# Substitutions in a nanobody against an Alba-like protein from Trichomonas vaginalis

The surface this nanobody covers is mainly an exposed β-strand, where a run of threonines leads into a leucine and a pair of glutamates, along with the neighbouring strand and part of a helix. It belongs to the DNA/RNA-binding protein Alba-like domain-containing protein of Trichomonas vaginalis, and the sequence may be just one domain.

Target: MEVVNVKQHTQMKTLIEYCEKRIDSDNSPGITIVGEEKAVNKAISIAEILKNKYSLIETTTLEESVAKNEPKLTIYLKKTQNSK

Starting nanobody: QVQLVESGGGLVQAGGSLRLSCAVSGRTSSVLVNGWFRQAPGKEREFVAGIIIILGITYVADSAKGRFTISRDNAKNSVYLQMDSLKPEDTALYYCAAARRVTIDGSNINVRYLYWGQGTQVTVSS

Modelled complex:
């Protein structure tokens, strides 16, 4: 599953368009969005926007980043299997 | 290392209120979830309330809904449990707990609590 690391200064439109291209791939099982520190709220916002457009199941983990001792949010968005 | 020290326990009459405090010290940046648990004599320790600090999510066990409120003062690294409408069955040793990770899967909040305080006694007389 592809991982998108959200940076605080990257524009939302750019990040959303990138995520949409990955989800639209025929072989994509979904996407993982990662936000650390100040990017946590942006990662949440991106995930909500994608869930409004695509049929995705979310699992979210919040943990301390080993390297930085800062909060790290990981949002797994898995495509549903109902595309028959 | 994370240290947790509870305070505010005591004797209170049924229908009364009590506020428990938990001071969190040490590597406080590692604490992403706080919780309150309780254990009555002869019973298993049970979950009472939890707070996911950065997400601002609070959750309370069914036995405490509408009566207990968990909160946190980030500047003081302190966690509180406001207990209202107390009943004799709330009599227990109350523990503050902390975790470094949480997974949210639908409505399920999965936490492994790693750090525990010594407990503070709450006794509710009839």
């Amino acid at each position: 599953m592809e991982v998108v690391n959200v940076k605080q200064h990257t524009q939302m439109k750019t990040l959303i368009e990138y995520c949409e291209k990955r989800i639209d791939s025929d072989n994509s099982p979904g996407i993982t969005i990662v936000g650390e520190e100040k990017a946590v709220n942006k990662a949440i916002s991106i995930a909500e926007i994608l869930k409004n457009k695509y049929s995705l199941i979310e699992t979210t983990t919040l943990e301390e980043s080993v390297a930085k001792n800062e909060p790290k949010l990981t949002i797994y968005l898995k495509k549903t299997q109902n595309s028959k | 290392q994370v240290q947790l020290v509870e305070s505010g326990g005591g004797l209170v009459q049924a229908g009364g209120s009590l506020r428990l405090s938990c001071a969190v010290s040490g590597r406080t940046s590692s604490v992403l979830v706080n919780g309150w648990f309780r254990q009555a004599p002869g019973k298993e320790r049970e979950f009472v309330a939890g707070i996911i600090i950065i997400l601002g999510i609070t959750y309370v066990a069914d036995s405490a809904k509408g009566r207990f409120t968990i909160s946190r003062d980030n500047a003081k690294n302190s966690v509180y449990l406001q207990m209202d409408s107390l009943k004799p069955e709330d009599t227990a040793l109350y523990y503050c707990a902390a975790a470094r990770r949480v997974t949210i899967d639908g409505s399920n909040i999965n936490v492994r609590y790693l750090y525990w305080g010594q407990g503070t006694q709450v006794t509710v007389s009839s």

Numbering is sequential along each chain and follows no antibody scheme. All structures and binding effects here are computed, not measured, and may be mistaken.

At the start, CDR3 lies along the target strand from Thr59 to Glu63, CDR1 reaches target Glu64, and CDR2 rests on target Ile44, Leu62 and Pro71. Each step makes substitutions in the running best, initially the starting nanobody, and is compared with it.

## Step 1: Leu32Gly/Ile104His

Leu32 in CDR1 packs against target Leu62 and Glu63, while Ile104 in CDR3 makes a main-chain hydrogen bond with target Thr60. The pair is expected to reduce affinity greatly and is dropped. The variant cannot be placed reliably on the target. Glycine removes a hydrophobic side chain and histidine is less suited to strands than isoleucine, so either could be responsible.

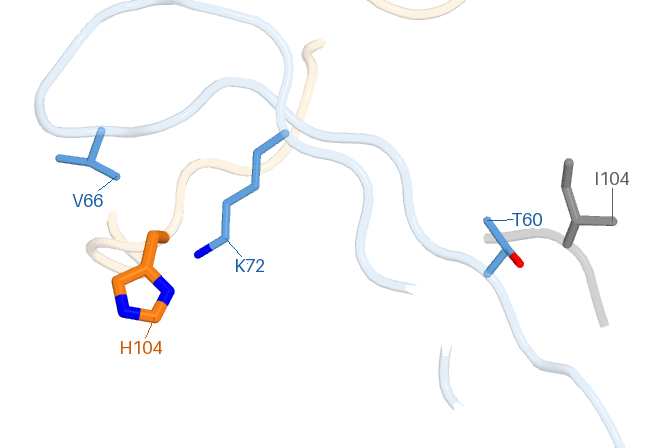
Ile104His, overlaid on the earlier pose near target Thr60, Val66 and Lys72, with the old side chain gray, the new one orange and target residues blue. Throughout, dashed lines are the polar contacts of just the one model drawn; only those that persist from model to model count as bonds in the text.

## Step 2: Arg27Asn/Ile54Glu

Arg27 in CDR1 forms a salt bridge with target Glu64 and a hydrogen bond with Asn69. Ile54 in CDR2 sits against target Leu62 and Pro71. This combination is predicted to impair binding severely and is set aside. No dependable pose emerges; plausibly, losing a complementary charge and putting a carboxylate on a nonpolar patch both cost something.

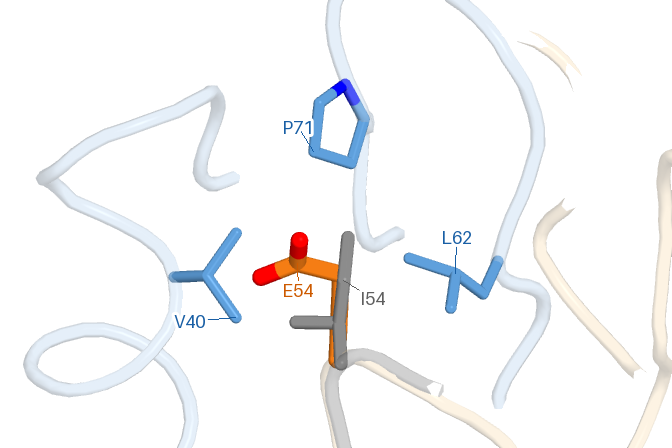
Ile54Glu beside target Val40, Leu62 and Pro71.

## Step 3: Arg100Asn

Arg100 in CDR3 only grazes target Leu62, Glu63 and Glu64. Asparagine here is expected to enhance affinity, and the variant becomes the running best. The backbone of Asn100 now hydrogen-bonds to that of target Glu64, while binder Leu32 gains packing on Glu64 and binder Asp105 on Thr59. Since the new bond involves only main-chain atoms, the smaller residue probably helps by letting the loop settle along the strand.

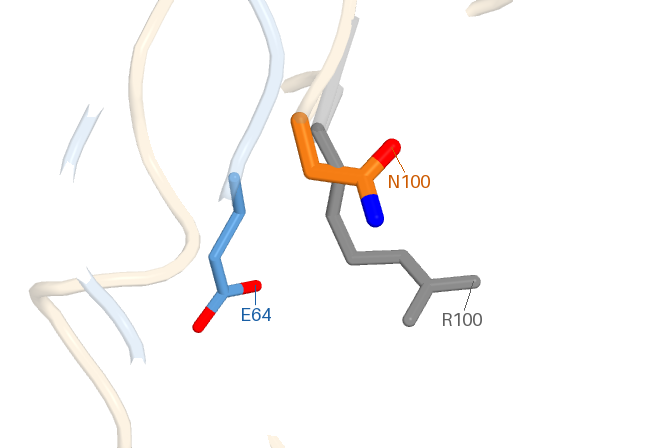
Arg100Asn with target Glu64.

## Step 4: Val102Ile/Ile104Val

These CDR3 residues pair with the target's backbone, Val102 at Leu62 and Ile104 at Thr60, and Val102 also packs on Leu62. Exchanging them is predicted to impair binding, so the running best stands. The same contacts persist and therefore do not explain the result.

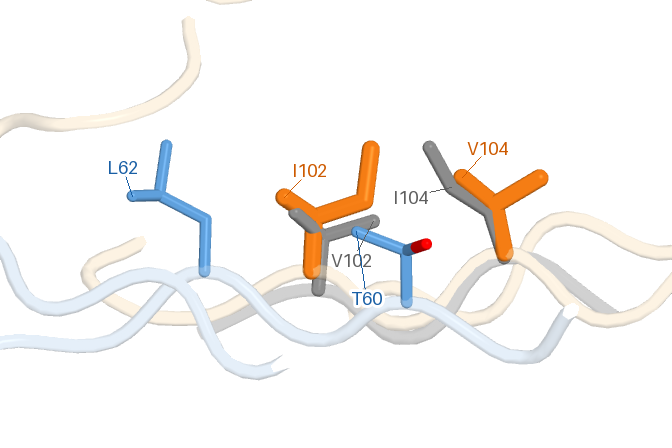
Val102Ile and Ile104Val along target Thr60 and Leu62.

## Step 5: Arg101Asp

Arg101 in CDR3 lies against target Thr61 and Glu63 and forms a salt bridge with the latter. A large drop in affinity is expected with aspartate, which is not kept. The complex has no trustworthy pose, but a negative charge replacing the partner of Glu63 would likely turn attraction into repulsion.

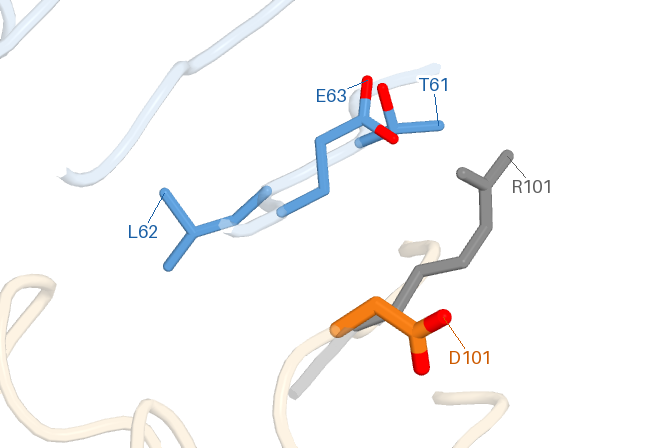
Arg101Asp near target Thr61, Leu62 and Glu63.

## Step 6: Ile54Val/Thr103Leu

In the running best, Ile54 packs on target Pro71, and Thr103 in CDR3 hydrogen-bonds to target Thr61. Together the substitutions are expected to reduce affinity and are left behind. Val54 touches target Val40, Leu62 and Pro71, and binder Leu55 reaches Leu73. Leu103, however, only skims the threonines, and binder Arg101 loses its packing on Thr61. The looser CDR3 may outweigh the CDR2 gains, though neither substitution is tested alone.

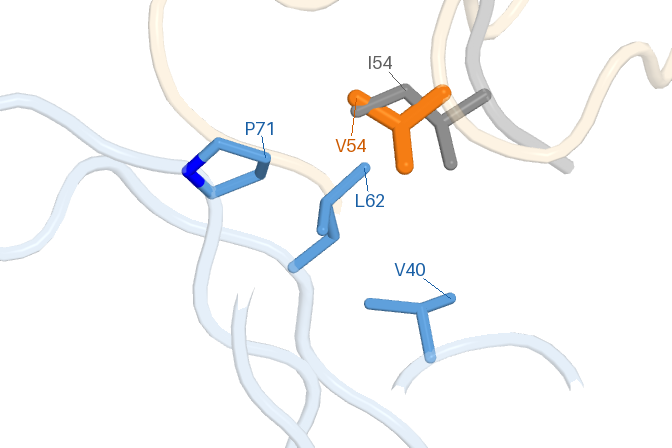
Ile54Val among target Val40, Leu62 and Pro71.

## Step 7: Ser30Thr

Ser30 in CDR1 donates a hydrogen bond to target Glu64. Adding a methyl group is predicted to impair binding, and serine stays. Thr30 packs against Glu64 without the hydrogen bond, and both the Leu32 packing and the Asn100 backbone bond to that glutamate disappear. The site seems too tight for a branched side chain.

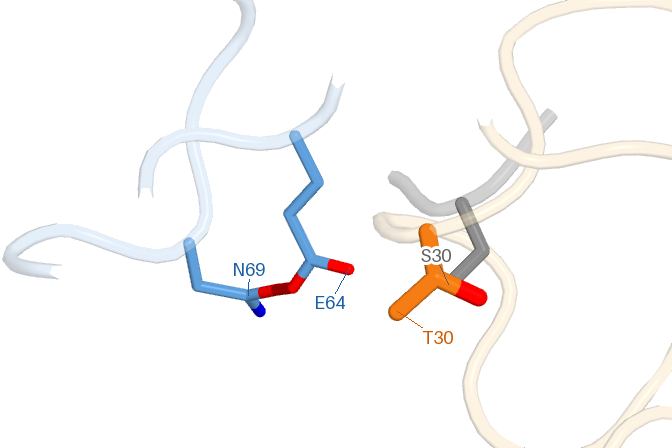
Ser30Thr near target Glu64 and Asn69.

## Step 8: Thr103Tyr/Gly106Thr

Thr103 hydrogen-bonds to target Thr61, and Gly106, further along CDR3, brushes target Glu58. The variant is expected to reduce affinity sharply and is discarded. Tyr103 packs on target Thr59, Thr106 makes only slight contact with Ile57 and Glu58, and binder Asp105 loses its hydrogen bond to Thr59. The ring may crowd Asp105, or the loop may need glycine's flexibility.

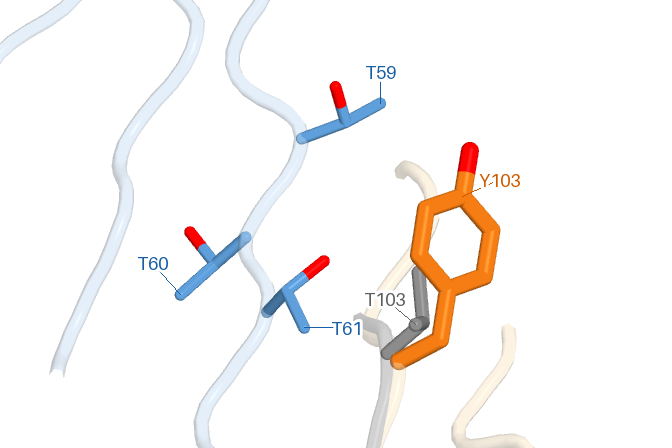
Thr103Tyr over target Thr59, Thr60 and Thr61.

## Step 9: Arg27Gln/Ile54Arg

Arg27 engages target Glu64 and Asn69, while Ile54 rests on target Pro71. Changing both is predicted to impair binding, leaving the running best in place. Gln27 has no lasting contact, and binder Leu32 slips off Glu64. Arg54 packs on target Val40 and hydrogen-bonds to the backbone of Glu37, which apparently does not make up for the contacts given up.

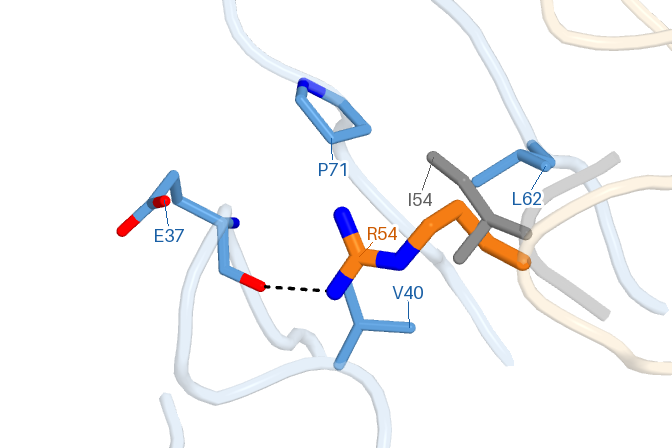
Ile54Arg with target Glu37, Val40, Leu62 and Pro71.

## Step 10: Val102Met/Thr103Leu

Val102 pairs with and packs on target Leu62, and Thr103 bonds to target Thr61. Affinity is expected to fall steeply, and neither substitution is retained. The binder's placement becomes uncertain. Removing adjacent β-branched residues, which favor an extended backbone, may unsettle the strand pairing.

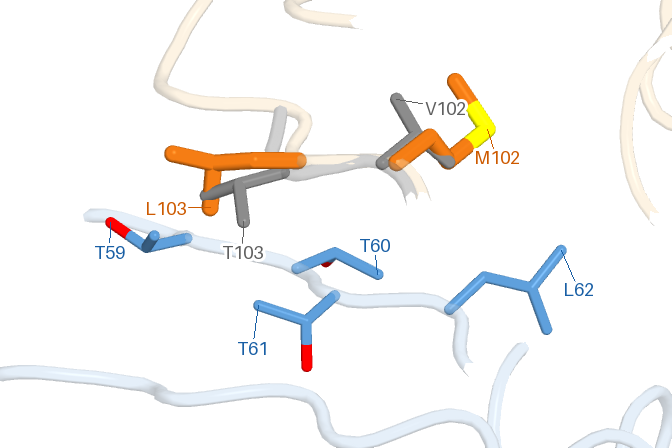
Val102Met and Thr103Leu beside the target strand from Thr59 to Leu62.

## Step 11: Ser29Asn/Val102Asn

Ser29 in CDR1 lightly touches target Glu64 and Asn69, whereas Val102 sits firmly on target Leu62. These asparagines are predicted to impair binding heavily and are not adopted. There is no reliable pose to inspect. A polar amide is probably a poor neighbour for Leu62, although position 29 may share the blame.

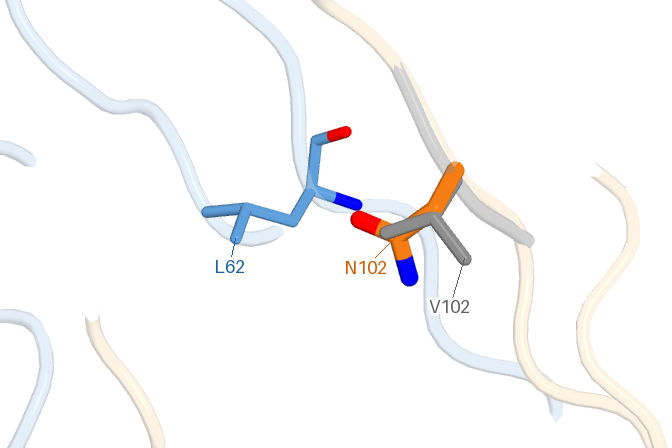
Val102Asn, overlaid on the earlier pose, next to target Leu62.

## Step 12: Asn100Leu

Asn100 holds a main-chain hydrogen bond with target Glu64. Leucine is expected to reduce affinity by a wide margin, so asparagine remains. Leu100 makes only glancing contact with target Leu62 through Glu64, as arginine did, and binder Leu32 loses its packing on Glu64. Because leucine and asparagine are similar in size, polarity or backbone preference probably matters here as well as bulk.

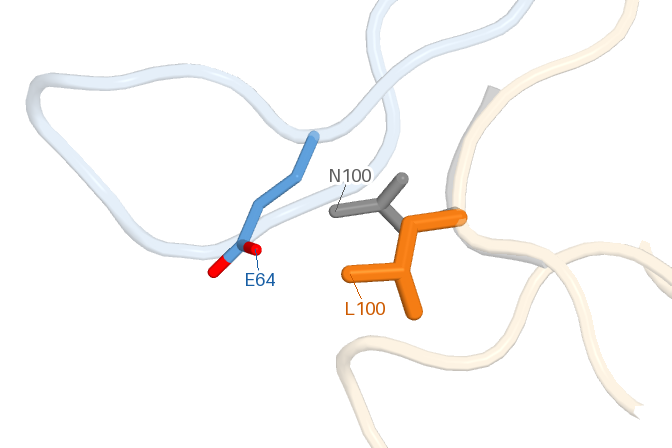
Asn100Leu with target Glu64.

## Step 13: Ile53Ser/Ile54Leu

Within CDR2, Ile53 has no persistent contact with the target and Ile54 packs on target Pro71. The pair is predicted to improve binding and joins Asn100 in the new running best. Ser53 also stays clear of the target, while Leu54 covers both Leu62 and Pro71. Binder Leu55 gains packing on target Leu73, and binder Ser29 a hydrogen bond to Glu64. Leucine may fit the patch better, or serine may let the loop shift; their contributions cannot be separated.

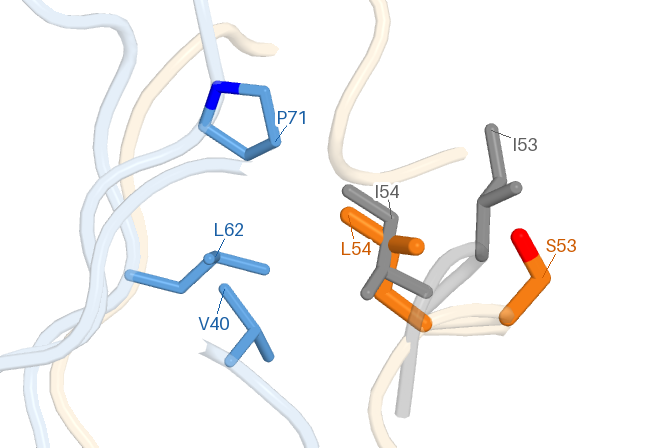
Ile53Ser and Ile54Leu near target Val40, Leu62 and Pro71.

## Step 14: Arg101Ala

Arg101 packs on target Thr61 and Glu63 and pairs with the charge of Glu63. Trimming it to alanine is expected to reduce affinity, and arginine is kept. Ala101 still touches Glu63 but cannot form a salt bridge, and binder Thr103 trades its hydrogen bond to Thr61 for simple packing. The arginine seems to supply charge attraction and also to steady its neighbour.

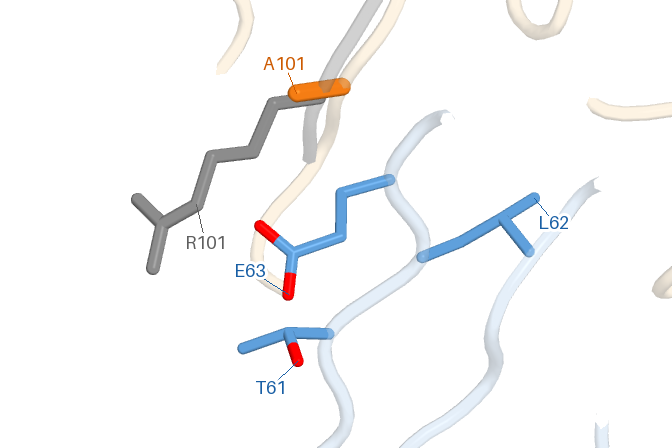
Arg101Ala near target Thr61, Leu62 and Glu63.

## Step 15: Arg27Pro/Leu54Ser

Arg27 binds target Glu64 and Asn69, and Leu54 lies across target Leu62 and Pro71. The substitutions are predicted to impair binding drastically and go no further. Pro27 holds no steady contact, and Ser54 scarcely reaches Leu62. The likely cause is the combined loss of a salt bridge in CDR1 and hydrophobic cover in CDR2.

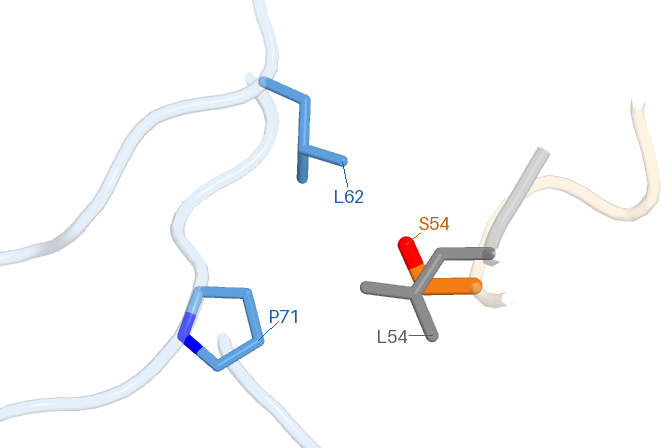
Leu54Ser beside target Leu62 and Pro71.

## Step 16: Ile52Glu/Gly106Val

Both residues are marginal contacts, Ile52 in CDR2 with target Leu62 and Gly106 with target Glu58. The pair is expected to reduce affinity greatly, and the running best is unchanged. No convincing pose is found. Glutamate might bring charge too near a hydrophobic patch, and valine might restrict a bend that glycine allows.

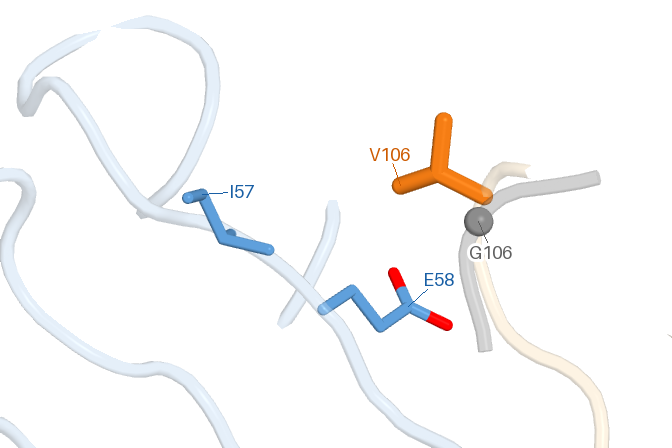
Gly106Val, overlaid on the earlier pose, near target Ile57 and Glu58.

## Step 17: Arg101Glu

Arg101 is the salt-bridge partner of target Glu63 and also touches Thr61. Glutamate is predicted to impair binding severely and is rejected. Glu101 packs against Glu63, bringing like charges together, and binder Asp105 loses its packing on Thr59. Both acidic replacements carry a large predicted penalty and alanine a more moderate one, which suggests repulsion on top of the lost salt bridge.

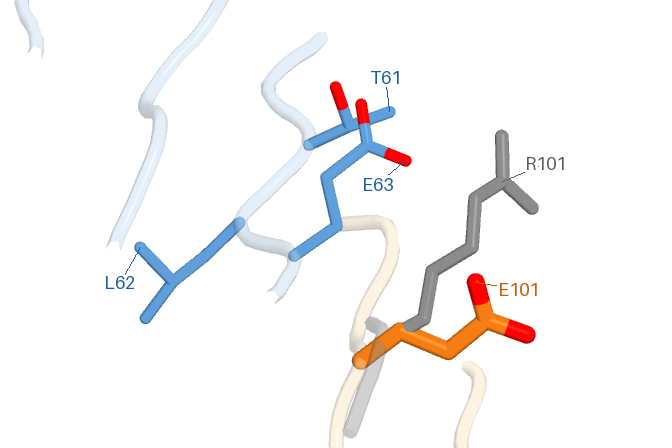
Arg101Glu near target Thr61, Leu62 and Glu63.

## Step 18: Thr103Arg

Thr103 hydrogen-bonds to target Thr61. Arginine is expected to leave affinity about the same, and the running best keeps threonine. Arg103 lies across target Thr59 and Thr61, while binder Asp105 loses its packing on Thr59. The long side chain's packing may offset these changes, so the threonine's hydrogen bond appears replaceable.

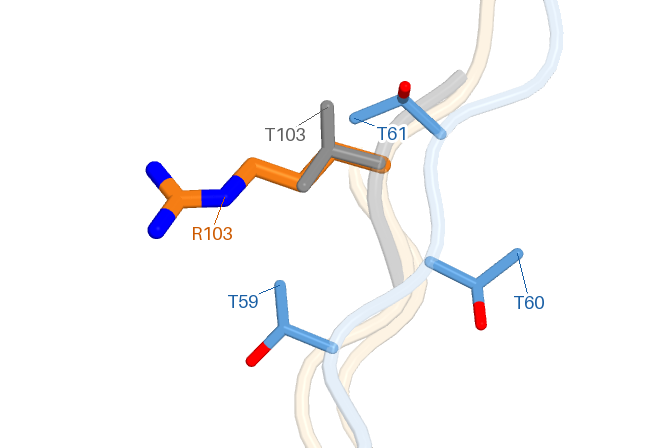
Thr103Arg over target Thr59, Thr60 and Thr61.

## The final design

The best design overall is the one from step 13, carrying Ile53Ser/Ile54Leu/Arg100Asn. Its interface is modelled with confidence, and it is predicted to bind far better than the starting nanobody.

Final nanobody: QVQLVESGGGLVQAGGSLRLSCAVSGRTSSVLVNGWFRQAPGKEREFVAGIISLLGITYVADSAKGRFTISRDNAKNSVYLQMDSLKPEDTALYYCAAANRVTIDGSNINVRYLYWGQGTQVTVSS

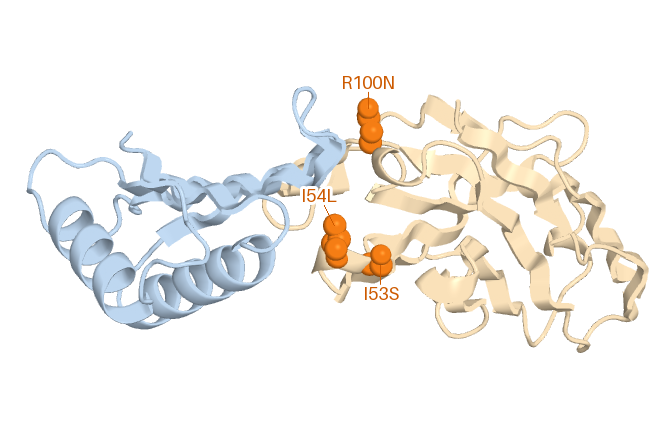
The final complex, with the target pale blue, the binder pale orange and the side chains that differ from the start as orange spheres.

## What this target wants from a binder

The predictions favor a CDR3 that runs along the exposed strand, with binder Asn100, Val102 and Ile104 bonding to the backbone of target Glu64, Leu62 and Thr60. Asparagine is preferred over arginine or leucine at 100, and no variant altering Val102 or Ile104 helps. Binder Thr103 and Asp105 hydrogen-bond to the target's threonines, although arginine serves about equally at 103.

The target's glutamates call for positive charge and small hydrogen-bond donors: binder Arg101 for Glu63, and Arg27, Ser29 and Ser30 for Glu64. The nonpolar patch of target Leu62, Pro71 and Leu73 is best covered by aliphatic side chains, here binder Leu32, Leu54 and Leu55, with Ser53 accompanying Leu54.

The clearest things to avoid, according to the predictions, are an acidic residue at 101, leucine at 100 and threonine at 30. Variants that remove Arg27, put a polar or charged residue at 54, or replace Gly106 also fare poorly, but each carries another substitution, so those cautions are less certain.